The binder covers a patch of strands and loops, set with charged, polar and aromatic side chains, on the ubiquitin 3 binding protein But2 C-terminal domain-containing protein from Xylariales. All structures and binding effects described here are computed, not measured.

Target sequence: MKFTTVALSLLPATLSVAAPTTTAGYAVPSILKVHSISTNKNTQGAQTSTVRSGNFETSTLYDIPIPDAAAGLTCSLVFHASGNDAVDGTKSLDIFKNLFTDLSKLESGNQRDQQLARIVFNPATGNYDFKRSDFTPTIDSFPCPAGKVLHWESVAVGEYDVNVVAQDFAYDGVHVPNGISVKFA

Starting binder, a three-helix minibinder of 67 residues: VSEYGLTANAIAHQLLQDGPDEAVRRLRRQYARRLTGEARERFDRELAEALRRAERLRRDGRFELDV

Structure prediction before any mutation:
Amino acid sequence: MKFTTVALSLLPATLSVAAPTTTAGYAVPSILKVHSISTNKNTQGAQTSTVRSGNFETSTLYDIPIPDAAAGLTCSLVFHASGNDAVDGTKSLDIFKNLFTDLSKLESGNQRDQQLARIVFNPATGNYDFKRSDFTPTIDSFPCPAGKVLHWESVAVGEYDVNVVAQDFAYDGVHVPNGISVKFA
Amino acid sequence: VSEYGLTANAIAHQLLQDGPDEAVRRLRRQYARRLTGEARERFDRELAEALRRAERLRRDGRFELDV
């Protein structure tokens, strides 16, 4: 008489659960350093992606560990800025792969190598969008290098650019992390 | 790798992205003004070599992904 309700409660739980995409997530940097173009020195303990053109030009260096759980998944470069961040000028960034291997030990230099993308801030979404070019690689998806650490640099494009973006070092499970990350799905 | 921390590959990609005039202005603004004498001449030679590499890359149309 009173056991018919047990079957109904099981139906909503089992039927409402879509096939899990629970492996989706964002790999955030473990560390960043602001690189001074003019002095070749790298800051310690930086919390902000700081990319400025001009006399005190800076770029930003990242180590981004890709979790083992991303094995067999697809990765994509993500860069997000919020309303509290400073984005001005061309609102563009060039993203490079660099040759350094341990940013925590890199007190100077950057070792810039292959360009991976040019990205442009979209104020409607807060994300930077890929800008396609015949001559520029556009890395919008790649097989996740699970268990590896990516070594990237963000670089100013124009002469009067500001891209000063607070960096999240943890994914909260809900929001796109601010700053640079790698989405895996 | 140069004393200013760029590979020839990085210079070539910047030349391909912006074209030689703008890329050279950008690179000289960033690096060359702190260079003098022989270091400046090396930078200029490396830049000229990178232009040739960029021309080859553009002609061949091959970019291998290495993240």

Each round applies its replacements to the incumbent, the best design so far, and is compared with it. Replacements always refer to the binder.

Round 1 makes R26V+F63Y, and predicted affinity is lower. In the incumbent, R26 on helix 2 hydrogen-bonds to the backbone of target A156, while F63 in the C-terminal loop rests on target P137. Valine cannot make that bond, but the variant's placement is too uncertain to show what changes.

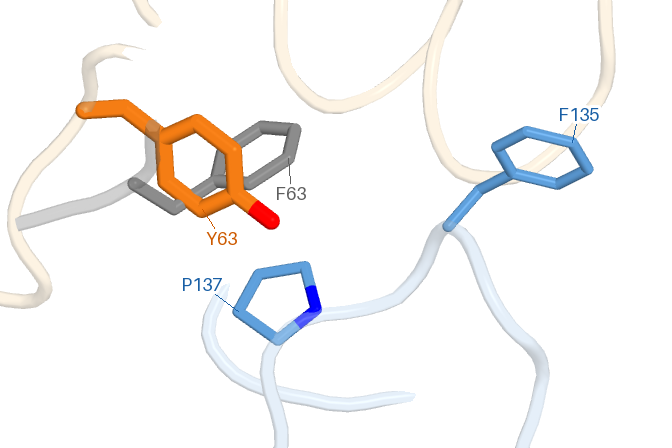
F63Y near target F135 and P137, with the old side chain gray, the new one orange and target residues blue. The close-ups each come from a single predicted structure, whose polar contacts are dashed; the text goes by what most predictions agree on, which may be fewer bonds.

With L6I+Y31F, round 2 outperforms the start in silico and becomes the incumbent. In the N-terminal loop, I6 lies against target R112 just as leucine did. Position 31 on helix 2 loses its hydroxyl and shifts from target I37 to R112. Arginine's long stem and flat tip suit nonpolar and aromatic neighbours, which may explain the gain, though the two effects cannot be separated.

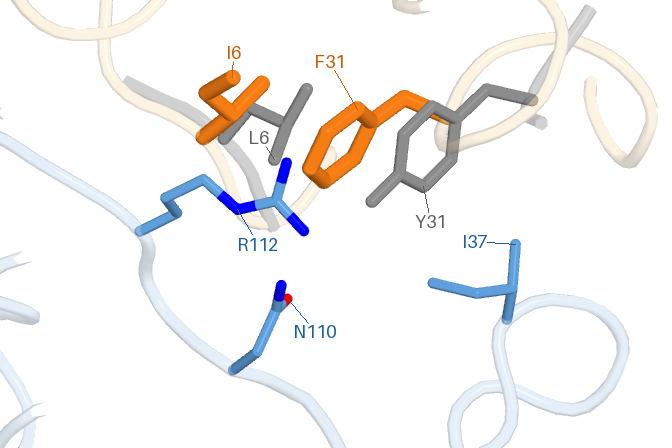
Y31F and L6I with target I37, N110 and R112.

Round 3 tries A10N+Q14K and underperforms badly in silico. On helix 1, A10 sits against target D113 and Q14 against target F96. A bulkier residue at 10 and a new charge at 14 could each disturb this fit, but no reliable bound structure emerges.

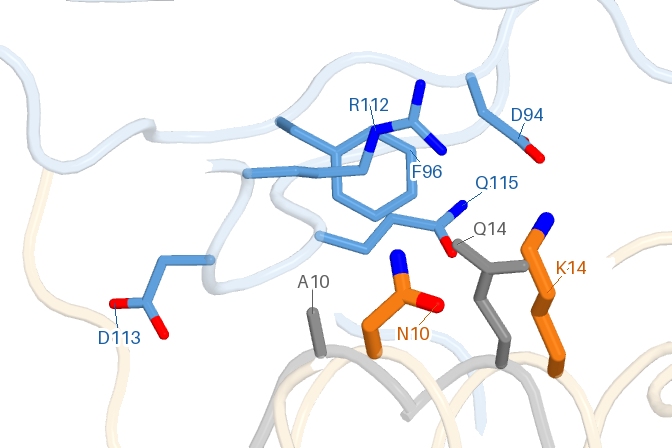
Q14K and A10N with target D94, F96, R112, D113 and Q115.

For E22G+V67F in round 4, predicted affinity is lower. Glycine removes a like-charge pairing with target E159, but may loosen helix 2. The terminal F67 keeps valine's contact with target F142 and adds L116 and I139, yet loses the backbone hydrogen bond to target W152. The extra nonpolar contact does not appear to cover these costs.

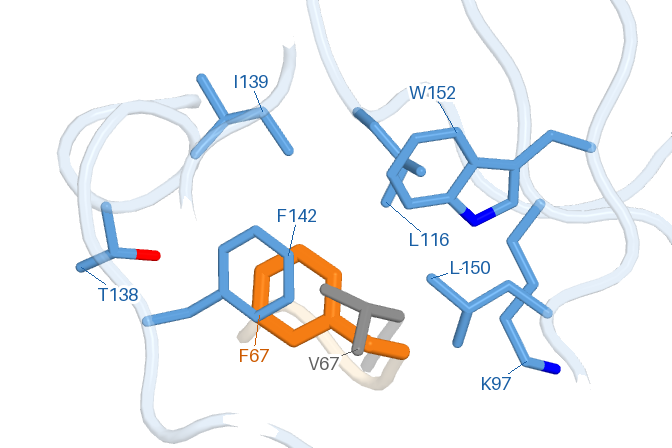
V67F among target L116, I139, F142 and W152.

Round 5, H13F+R26Q+R34D, underperforms in silico. F13 touches target Q114 as histidine did. Q26 reaches the backbone of target V157 but cannot keep arginine's salt bridge to target D94. In the loop after helix 2, D34 gives up hydrogen bonds to target N40 and the I37 backbone. Either loss could contribute.

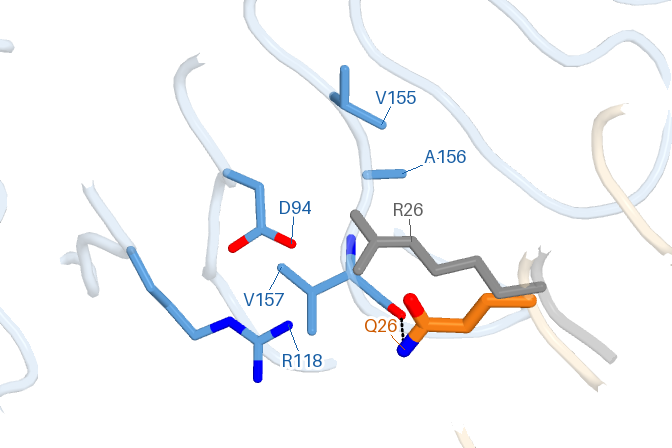
R26Q with target D94, R118, A156 and V157.

R29T+F63Y follows in round 6, with much lower predicted affinity. R29 on helix 2 forms a salt bridge with target E57 and bonds to the G158 backbone, and the short, neutral threonine does neither. Y63 gains a hydrogen bond to the backbone of target F135, so the lost arginine contacts are the more visible cause.

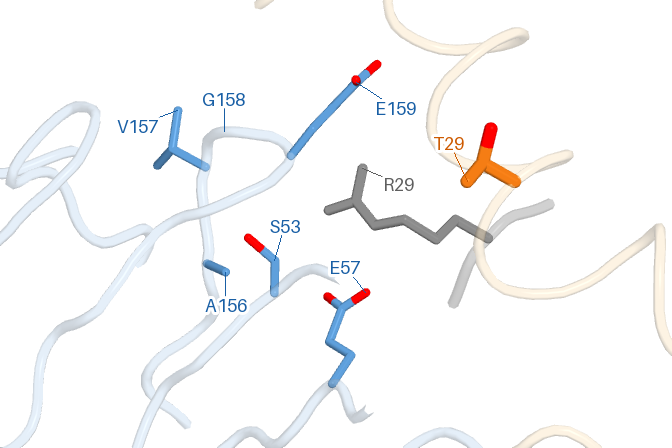
R29T with target E57, G158 and E159.

In round 7, F31S+R58I underperforms in silico. Serine leaves target R112 without the ring of F31, and isoleucine on helix 3 does not reach target F135 as R58 did. Both side chains are probably too short for these contacts.

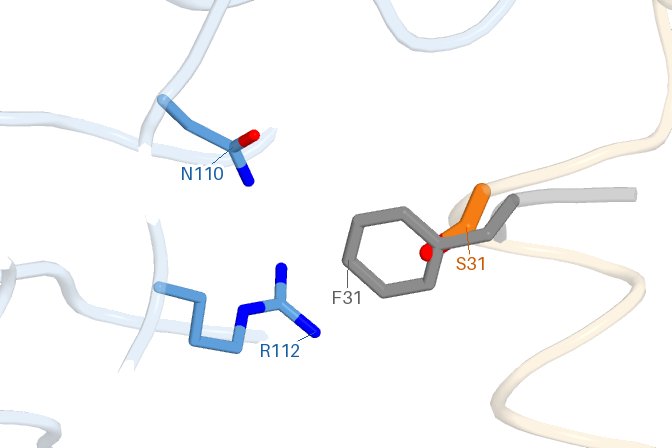
F31S with target N110 and R112.

Round 8 introduces I6E+Q30I, and predicted affinity falls sharply. The incumbent's I6 leans on target R112, while Q30 on helix 2 hydrogen-bonds to both R112 and target E57. Isoleucine cannot form those bonds, and glutamate is a less hydrophobic neighbour. These are only possible causes, since the variant's binding mode is unresolved.

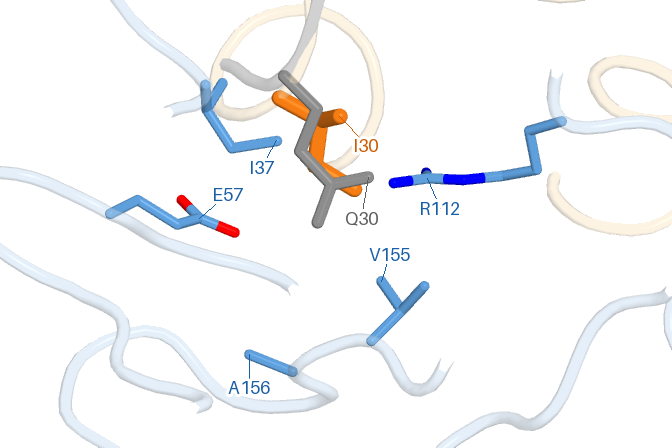
Q30I with target I37, E57 and R112.

Y4F+L15I, in round 9, gives higher predicted affinity, and both replacements join the incumbent. Neither position 4 in the N-terminal loop nor 15 on helix 1 touches the target consistently, before or after. The contacts do not explain the gain.

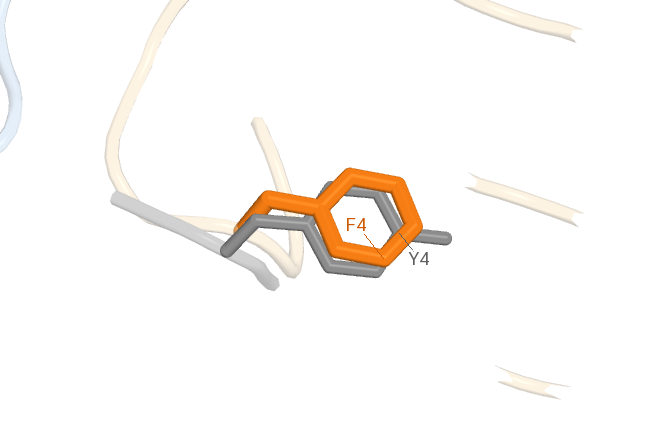
Y4F, with no target residue close enough to draw.

Round 10 pairs F31L+R34N and underperforms in silico. Leucine fails to hold the contact with target R112, suggesting that hydrophobicity alone does not substitute for a ring. N34 only grazes target S38, and arginine's bonds to target I37 and N40 are gone.

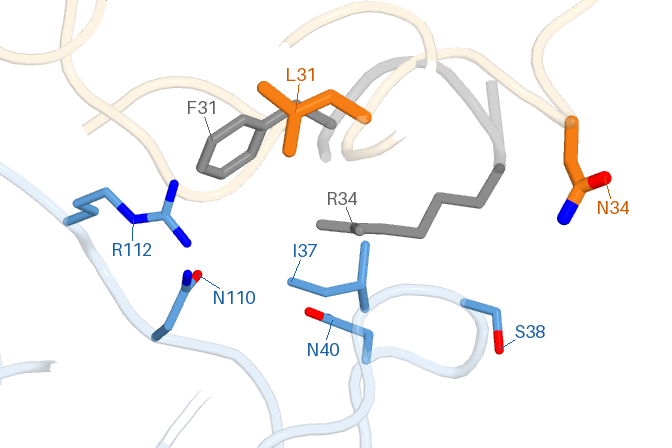
R34N and F31L with target I37, S38, N40 and R112.

With D18V+R33S in round 11, predicted affinity is far lower. D18 on helix 1 forms a salt bridge with target R118, whereas loop residue R33 merely brushes target G54 and N55. Losing the bridge is the likelier cause, although the variant cannot be placed with confidence.

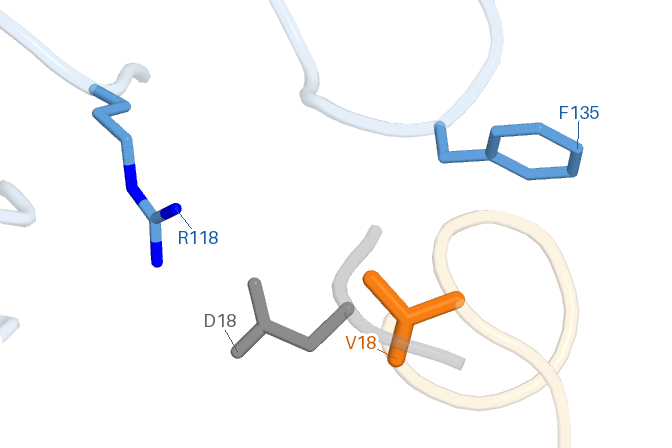
D18V with target R118 and F135.

Round 12 tests H13F+R26Q, which underperforms in silico. H13 lies against target Q115, but phenylalanine makes only slight contact with Q114. Q26 again trades the salt bridge to target D94 and the bond to the A156 backbone for a bond to the V157 backbone. Relief from the like charge of target R118 apparently does not compensate.

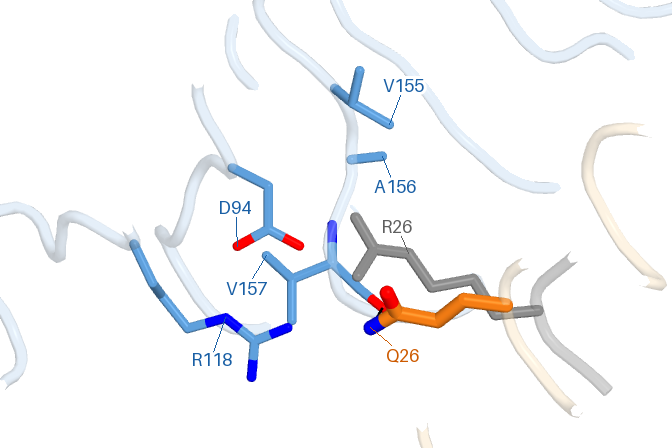
R26Q beside target D94, R118, A156 and V157.

For H13F+R34D in round 13, predicted affinity is lower. F13 now lies against target Q114 and Q115, but D34 loses the bonds to target I37 and N40. A backbone hydrogen bond between binder G5 and target Q111 also disappears.

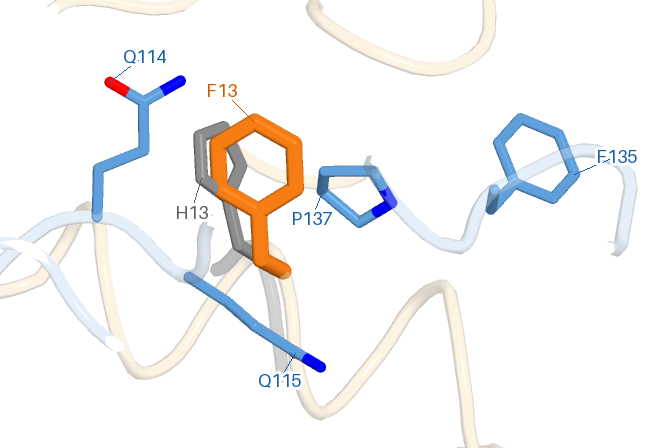
H13F with target Q114, Q115, F135 and P137.

Round 14 makes R26Y+F63L and underperforms by a wide margin in silico. Y26 hydrogen-bonds to target D94 and touches V157, but has no charge for a salt bridge. L63 loses phenylalanine's light contact with target Q114 and F135. Binder Q14 and Q17 also lose contacts with target F96 and T136, hinting at a disturbance that extends to helix 1.

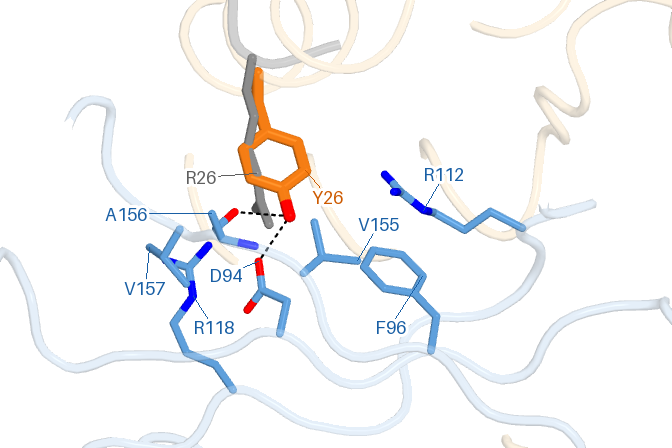
R26Y with target D94, F96, R118 and V157.

T7H+L16E+F31L, in round 15, has much lower predicted affinity. H7 still bonds to target D113 and R112, but the backbone pairing of binder G5 and T7 with target Q111 and R112 is lost, as is the I6 contact. On helix 1, E16 puts a charge against target F135 where leucine offered a nonpolar surface, and L31 scarcely reaches R112. Any of the three could contribute.

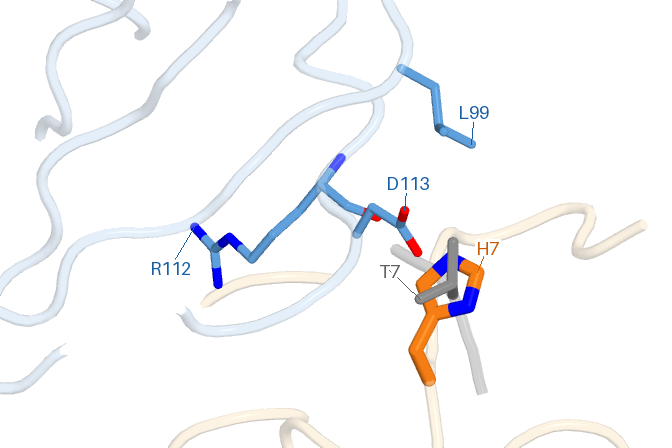
T7H with target L99, R112 and D113, the old binder laid onto the new pose.

In round 16, A10N+E64K underperforms heavily in silico. N10 adds contacts with target F96 and R112 and a bond to the D113 backbone, yet binder G5 loses its backbone bond to target Q111. In the C-terminal loop, K64 reverses the charge while keeping the backbone bond to target Q114. Crowding at position 10 would fit both this result and round 3, though A10N is not tested alone.

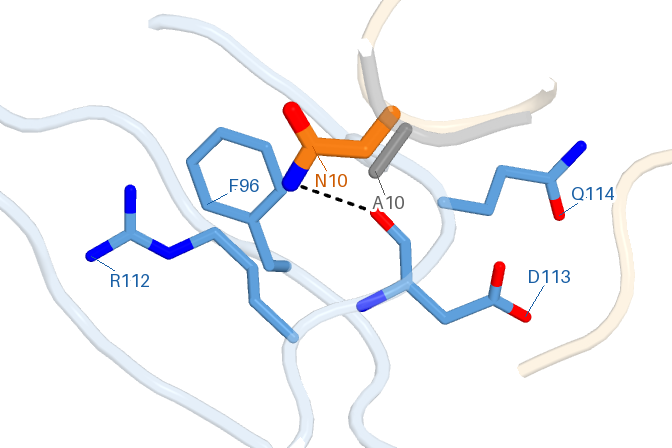
A10N with target F96, R112, D113 and Q114.

Round 17 combines H13F+R34D+E46L, and predicted affinity is far higher, making this the incumbent. F13 moves onto target P137, a natural partner for an aromatic ring, while D34 again has no lasting contact. Binder S2, N9 and A10 gain contacts with target Q111, Q114 and F96 respectively, although R26 loses its bridge to target D94. The only difference from round 13 is E46L, so it accounts for the reversal in this background. Position 46 on helix 3 does not touch the target, and leucine may instead steady the binder's fold or adjust how its helices sit.

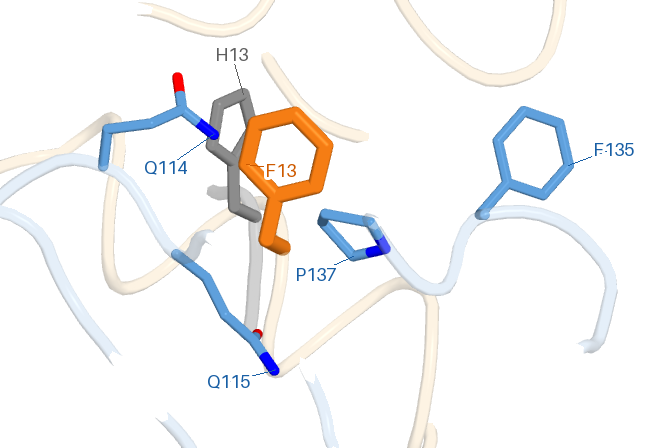
H13F among target Q114, Q115, F135 and P137.

With S2T+Q14E+R26V, round 18 underperforms in silico. In the N-terminal loop, T2 lacks serine's backbone bond to target Q111. Q14 hydrogen-bonds to target D94 and Q115 and rests on F96, whereas glutamate loses these contacts and probably repels D94. V26 drops the bond to the backbone of target V157.

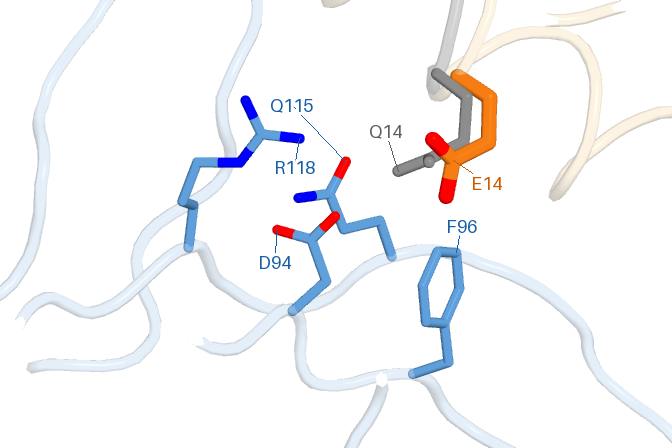
Q14E with target D94, F96, Q115 and R118.

The best design overall comes from round 17 and carries Y4F+L6I+H13F+L15I+Y31F+R34D+E46L. Its predicted affinity is far higher than that of the start, and its interface is modelled with confidence.

Final sequence: VSEFGITANAIAFQILQDGPDEAVRRLRRQFARDLTGEARERFDRLLAEALRRAERLRRDGRFELDV

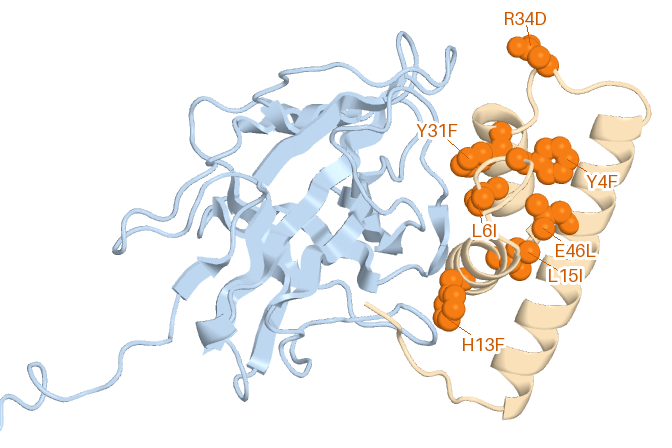
The whole final complex, with the target pale blue, the binder pale orange and side chains that differ from the start as orange spheres.

The predictions favor a binder that pairs its backbone with target Q111 and R112 through G5 and T7, and surrounds the R112 side chain with nonpolar I6, aromatic F31 and hydrogen-bonding Q30. Helix 1 does best with a small residue at 10 beside target D113 and a neutral amide at 14 beside target D94 and F96. Target F135 and P137 take nonpolar contact from binder F13, L16 and F63, along with the long side chain of R58. At the C-terminus, V67 meets target F142 and bonds to W152 through its backbone.

The favored charge pairs are binder D18 with target R118, R25 with E159, R29 and R33 with E57, and D66 with K97. Every variant replacing binder R26 fares worse, while R34 can be given up in the presence of F13 and L46. Positions away from the interface matter too, especially leucine at 46.

The predictions argue against enlarging position 10, shrinking the ring at 31, placing acids at 6, 14 or 16, and removing the charges at 18 and 29. Because these replacements all come in combinations, each warning is an inference rather than an isolated effect.